# Reading a nanobody interface on a Nitrospirota cyclase

A positively charged lysine on a strand marks this site on a cyclase from Nitrospirota. Beside it lie helices that mix nonpolar and charged side chains. The binder is a nanobody (VHH).

Target sequence, possibly one domain of the protein: MDMPTYMLMRLKVRDFFTWKKIYDTQLMKRIEVGLIEKYLFQGTDDTTEVTILYQAKDLARARAFSASPELRERMEKAGVVKGPEIYFLNSYSEAVAMASGF

Starting nanobody: QVQLVESGGGLVQAGGSLRLSCAASGYTSRLRVMGWFRQAPGKEREGVAAMLLGSGIPLYADSVKGRFTISRDKGKNTVYLQMDSLKPEDTATYYCAASRTLTYDENNLHWGQGTQVTVSS

All structures and outcomes here are computed by a model, not measured. Numbering is sequential along each chain and follows no antibody scheme. Every replacement is in the nanobody, and each round is compared with the baseline, the best design so far. Initially, the nanobody's CDR2 loop lies against target residues D24, T25, L27 and M28, while CDR3 reaches from that helical face to the strand at I36 to K38.

## Round 1

What happens with V33I in CDR1 and D105G in CDR3?

Prediction: The nanobody is far less likely to bind, by the model. In the baseline, V33 grazes target L27, while D105 rests against I36 and forms a salt bridge with K38. Glycine removes that acidic side chain and isoleucine adds bulk. The variant cannot be placed reliably, and either replacement could be responsible.

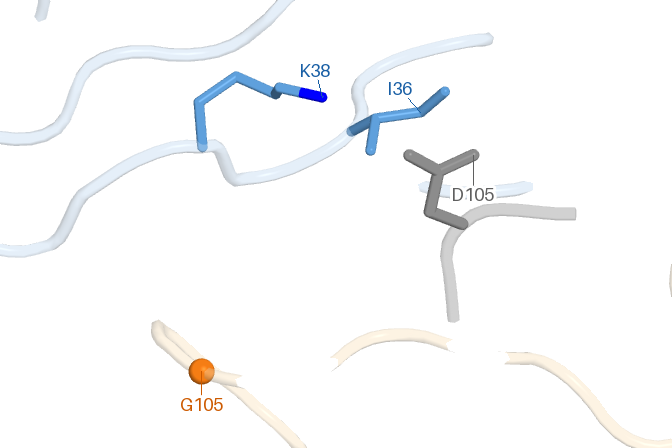
D105G is overlaid on the earlier pose near I36 and K38, with the old side chain in gray, the new residue in orange and target residues in blue. These views use one predicted model apiece and draw its polar contacts as dashes; the text follows the consensus of the predictions, so the two can differ.

## Round 2

How does Y104V in CDR3 fare?

Prediction: Predicted binding is improved. Valine lies against target L27 and I31, just as tyrosine does, so the contacts alone do not explain the gain. This nonpolar patch may prefer a side chain without a polar hydroxyl. Y104V enters the baseline.

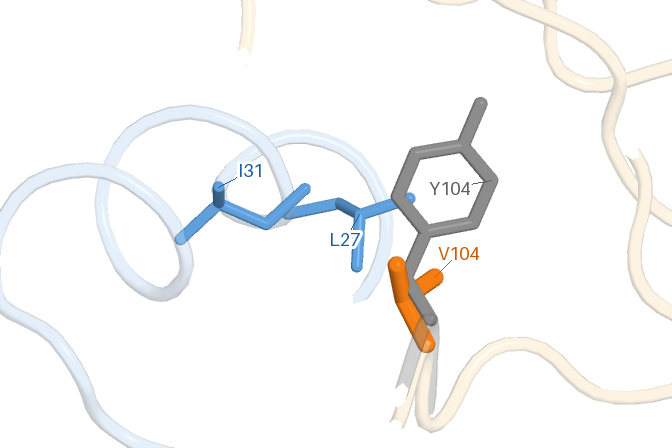
Y104V is shown with target L27 and I31.

## Round 3

What follows from pairing L102T with T103N in CDR3?

Prediction: The pair outperforms the baseline in silico. L102 simply leans on target D24, whereas threonine keeps that contact and hydrogen-bonds to K20 and D24. N103 retains threonine's contact with target E37 and adds a hydrogen bond to its backbone. Nanobody V33 also settles against L27. The new bonds may help, though neither replacement is isolated. Both are carried forward.

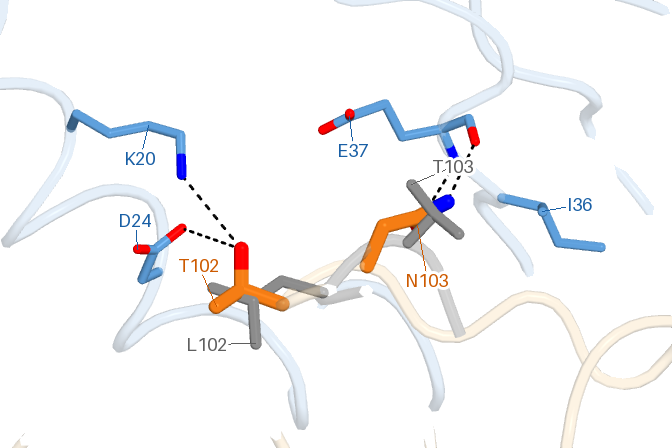
L102T and T103N appear with target K20, D24, I36 and E37.

## Round 4

What is the effect of L59K in CDR2 with N103Y and D105I in CDR3?

Prediction: Predicted binding is sharply reduced, and the model finds no dependable arrangement. Baseline L59 sits against target T25, L27 and M28, a largely nonpolar surface that may suit lysine poorly. Tyrosine replaces the asparagine bonded to E37's backbone, and isoleucine cannot form a salt bridge with K38. Their separate effects are unknown.

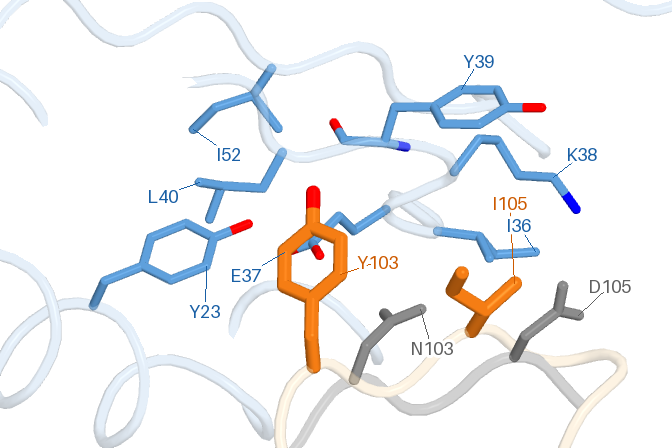
N103Y and D105I are laid onto the earlier pose near target I36, E37 and K38.

## Round 5

How does the model respond to L59R in CDR2 plus N103F and V104W in CDR3?

Prediction: This variant underperforms badly in silico, with no trustworthy placement. Arginine brings charge to where leucine meets target L27 and M28. Large rings replace N103 beside E37 and V104 beside L27 and I31. Misplaced charge or crowding could contribute, but no single replacement can be blamed.

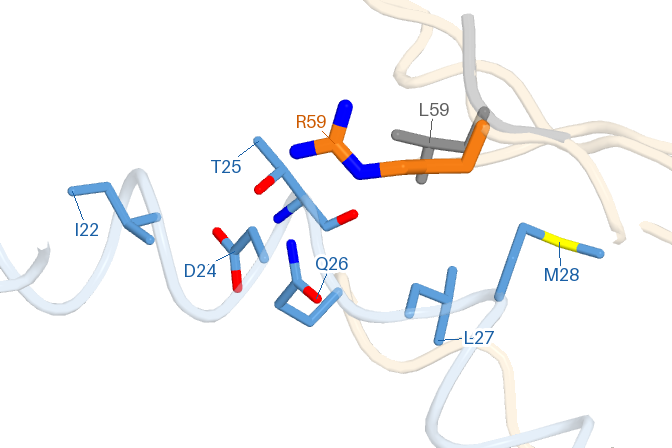
L59R is superimposed on the earlier pose beside target T25, L27 and M28.

## Round 6

What comes of I57A in CDR2 together with D105E in CDR3?

Prediction: The variant is predicted to bind much more weakly. I57 rests on target T25, but the shorter alanine makes no lasting contact. E105 preserves both the I36 contact and the K38 salt bridge. Lost packing at T25 is the visible difference, although the longer acid may also carry a cost.

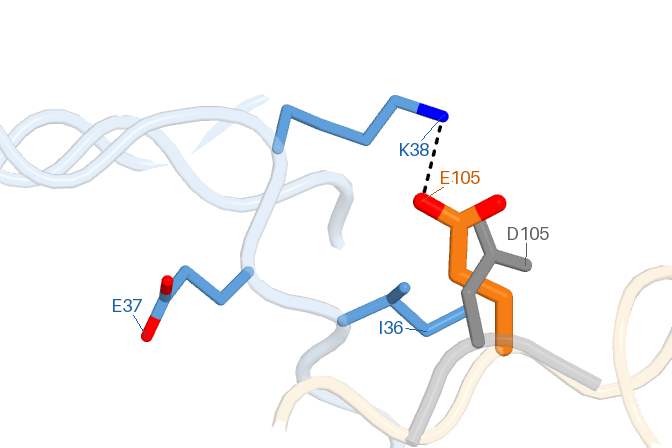
D105E is shown with target I36, E37 and K38.

## Round 7

What happens when S55G in CDR2 joins T102G and V104Y in CDR3?

Prediction: By the model, binding becomes far less likely, and the variant's position is uncertain. S55 has no persistent target contact to lose. Glycine at 102 removes the side chain at K20 and D24, and tyrosine beside L27 and I31 reverses round 2. Two new glycines might also loosen the loops, but these effects cannot be separated.

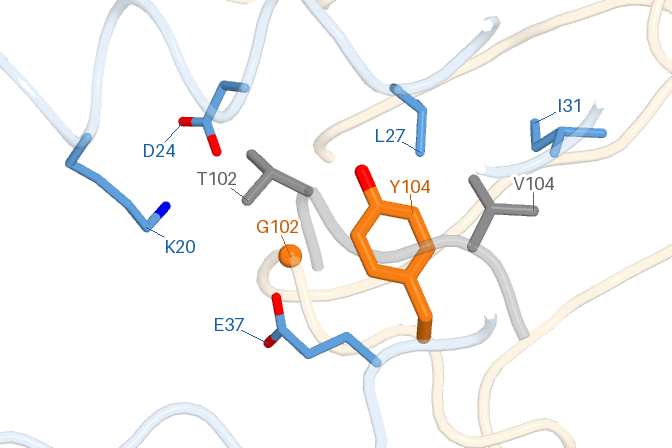
V104Y and T102G are overlaid on the earlier pose near target K20, D24, L27 and I31.

## Round 8

How does D105E in CDR3 fare alone?

Prediction: Predicted binding is reduced. Like aspartate, glutamate touches target I36 and pairs with K38, so the contacts do not account for the decline. Its extra methylene may make the fit less comfortable. The drop is smaller than in round 6, suggesting that I57A adds to the loss there.

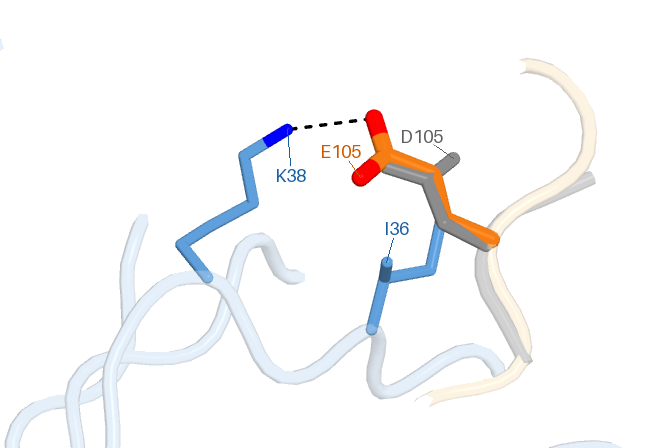
D105E appears beside target I36 and K38.

## Round 9

What does N107D in CDR3 do?

Prediction: Predicted binding is essentially unchanged. N107 has no regular partner on the target, while aspartate brushes K57. Meanwhile, nanobody E106 loses its salt bridge to that lysine, so the added acid may merely trade one interaction for another. The baseline keeps N107.

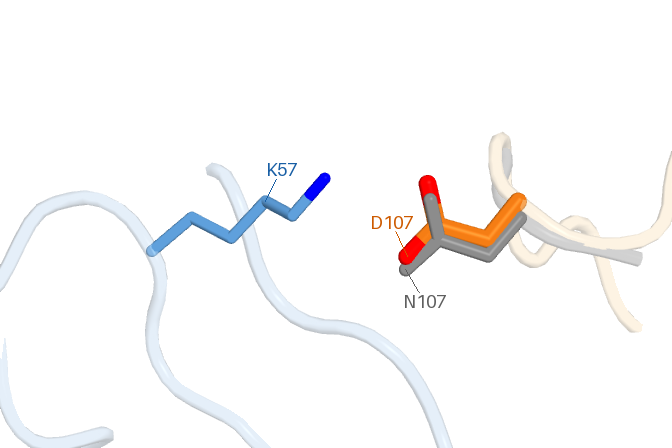
N107D is shown with target K57.

## Round 10

What is the result of L59M in CDR2 combined with D105W in CDR3?

Prediction: The combination falls far below the baseline in silico and yields no reliable complex. Methionine keeps position 59 nonpolar near target T25, L27 and M28, though with a different shape. Tryptophan puts a bulky neutral ring where aspartate meets I36 and K38. That is the more drastic chemical change, but its share of the loss is unknown.

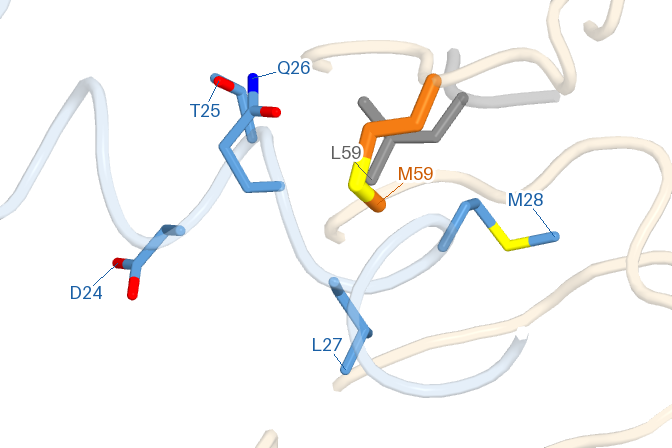
L59M is shown near target T25, L27 and M28.

## Round 11

What happens with D105S in CDR3?

Prediction: The nanobody is predicted to bind more weakly. Serine still touches target I36, but the salt bridge with K38 disappears. Together with round 8, this suggests that position 105 benefits from both negative charge and aspartate's short reach.

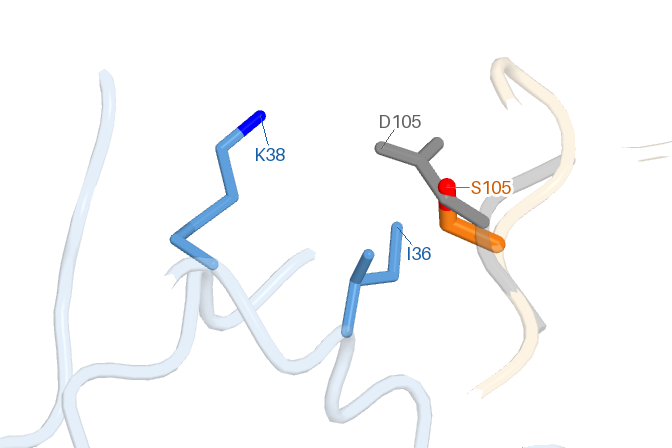
D105S appears with target I36 and K38.

## Round 12

How do T102P, V104F and L109D, all in CDR3, fare together?

Prediction: Predicted binding is greatly improved. P102 stays against target D24 but gives up threonine's hydrogen bonds to K20 and D24. F104 takes over valine's contacts with L27 and I31, and position 109 has no consistent target contact before or after.

Nearby, nanobody N103 exchanges its bond to E37's backbone for hydrogen bonds to target R30 and the E37 side chain. Nanobody L52 gains contact with T25, while V33 leaves L27. Proline may stiffen the loop and phenylalanine may cover the nonpolar patch more fully, but the credit belongs to the set. All three enter the baseline.

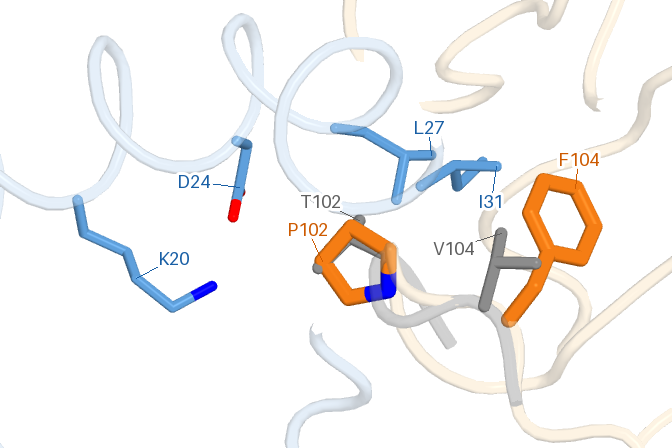
T102P and V104F are shown with target K20, D24, L27 and I31.

## Round 13

What is the effect of N103G in CDR3?

Prediction: The variant is less likely to bind, by the model. Asparagine lies against target E37 and hydrogen-bonds to it and R30, whereas glycine only skims L27. Nanobody L52 also loses contact with T25. The cost could come from lost bonds, lost packing or a more flexible loop.

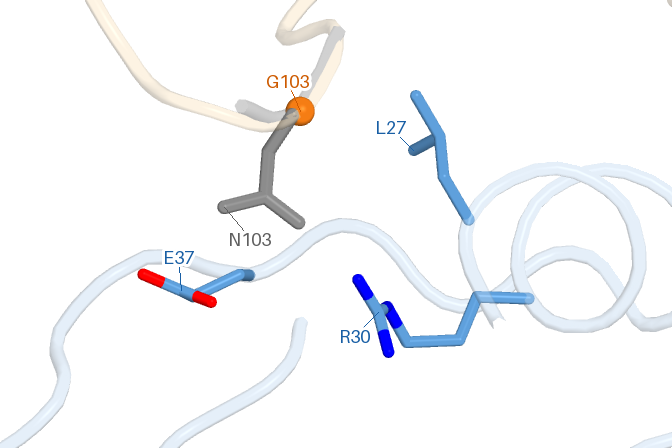
N103G appears with target L27, R30 and E37.

## Round 14

How does F104R in CDR3 turn out?

Prediction: Much weaker binding is predicted, and the model cannot settle on a position for the nanobody. F104 covers target L27 and I31. Arginine would bring a positive charge to these nonpolar residues, close to target R30, which probably makes it a poor match.

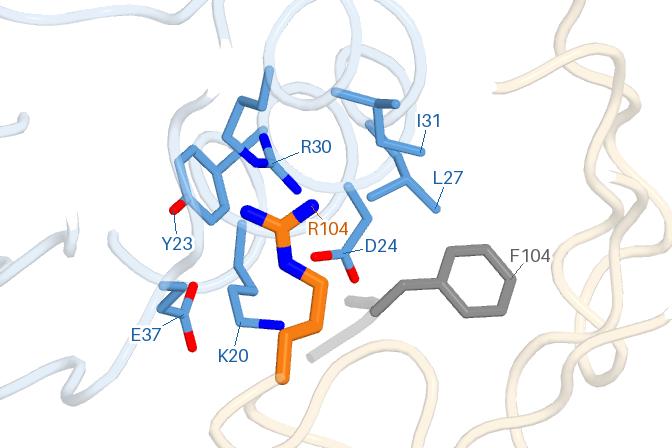
F104R is laid onto the earlier pose near target L27, R30 and I31.

## Round 15

What about F104M at the same CDR3 position?

Prediction: Methionine underperforms phenylalanine in silico, though less severely than arginine. It still contacts target L27 and I31, so the difference is not evident from its partners. A flat, rigid ring may fit this patch better than a flexible nonpolar chain.

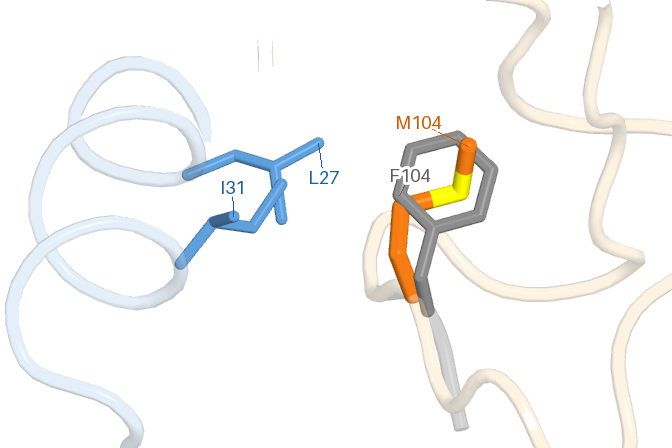
F104M is shown with target L27 and I31.

## Round 16

What does N103F in CDR3 do by itself?

Prediction: Predicted binding stays about level. Phenylalanine loses the hydrogen bonds to target R30 and E37 but still rests against E37, and nanobody L59 gains contact with L27. Set against the glycine result, this suggests that packing can stand in for those bonds. The baseline retains N103.

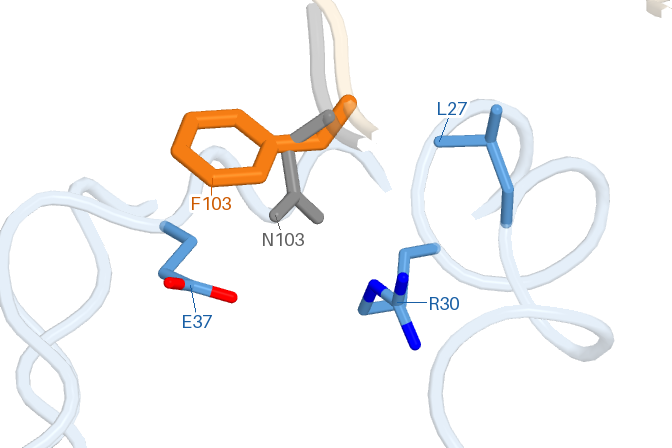
N103F appears with target L27, R30 and E37.

## Round 17

What follows from A50K, L52I and L59F, all in CDR2?

Prediction: Predicted binding is heavily reduced, with no credible placement of the variant. In the baseline, A50 lightly touches target L27 and M28, L52 lies against D24 and T25, and L59 meets T25. A long, charged lysine may fit poorly in alanine's place, and the other replacements reshape the packing. Any of them could contribute.

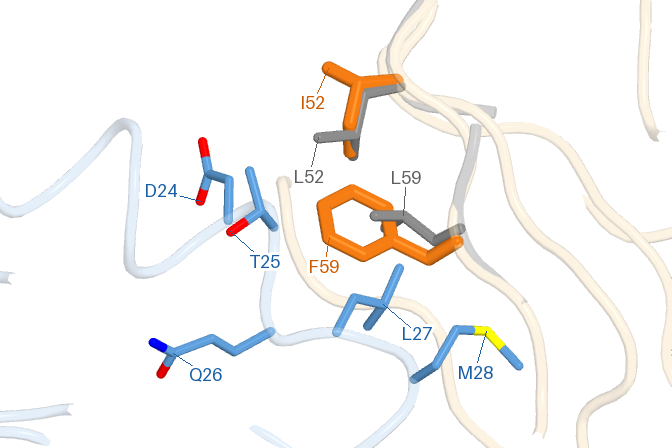
L59F and L52I are overlaid on the earlier pose near target D24, T25, L27 and M28.

## The resulting design

The best design is the baseline from round 12, which differs from the start by L102P, T103N, Y104F and L109D. It far outperforms the starting nanobody in silico, and its interface is modelled with confidence.

Final nanobody: QVQLVESGGGLVQAGGSLRLSCAASGYTSRLRVMGWFRQAPGKEREGVAAMLLGSGIPLYADSVKGRFTISRDKGKNTVYLQMDSLKPEDTATYYCAASRTPNFDENNDHWGQGTQVTVSS

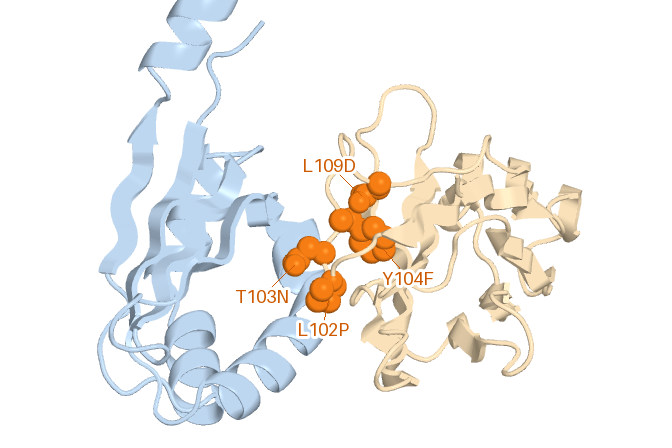
The whole final complex shows the target in pale blue and the nanobody in pale orange, with side chains that differ from the start as orange spheres.

## What this target wants from a binder

The predictions favor a nonpolar side chain at nanobody position 104 against target L27 and I31, with phenylalanine ahead of methionine and far ahead of arginine. At 105 they favor aspartate paired with target K38, over both longer glutamate and neutral serine. Position 103 appears to need a side chain against target E37, and asparagine and phenylalanine serve about equally. Proline at 102, beside target D24, belongs to the best combination, but neither it nor D109 is tested alone.

The modelled interface also uses nanobody L52, I57 and L59 around target T25, and framework F37 against target I31. Nanobody E106 and E44 form salt bridges with target K57 and R61, respectively. Nanobody D62 remains near the like-charged target E32, a possible repulsion that goes untested.

The predictions argue against positive charge at 104, glycine at 103 and replacing aspartate at 105. They also favor keeping the nonpolar CDR2 contacts, though that evidence comes only from combined replacements.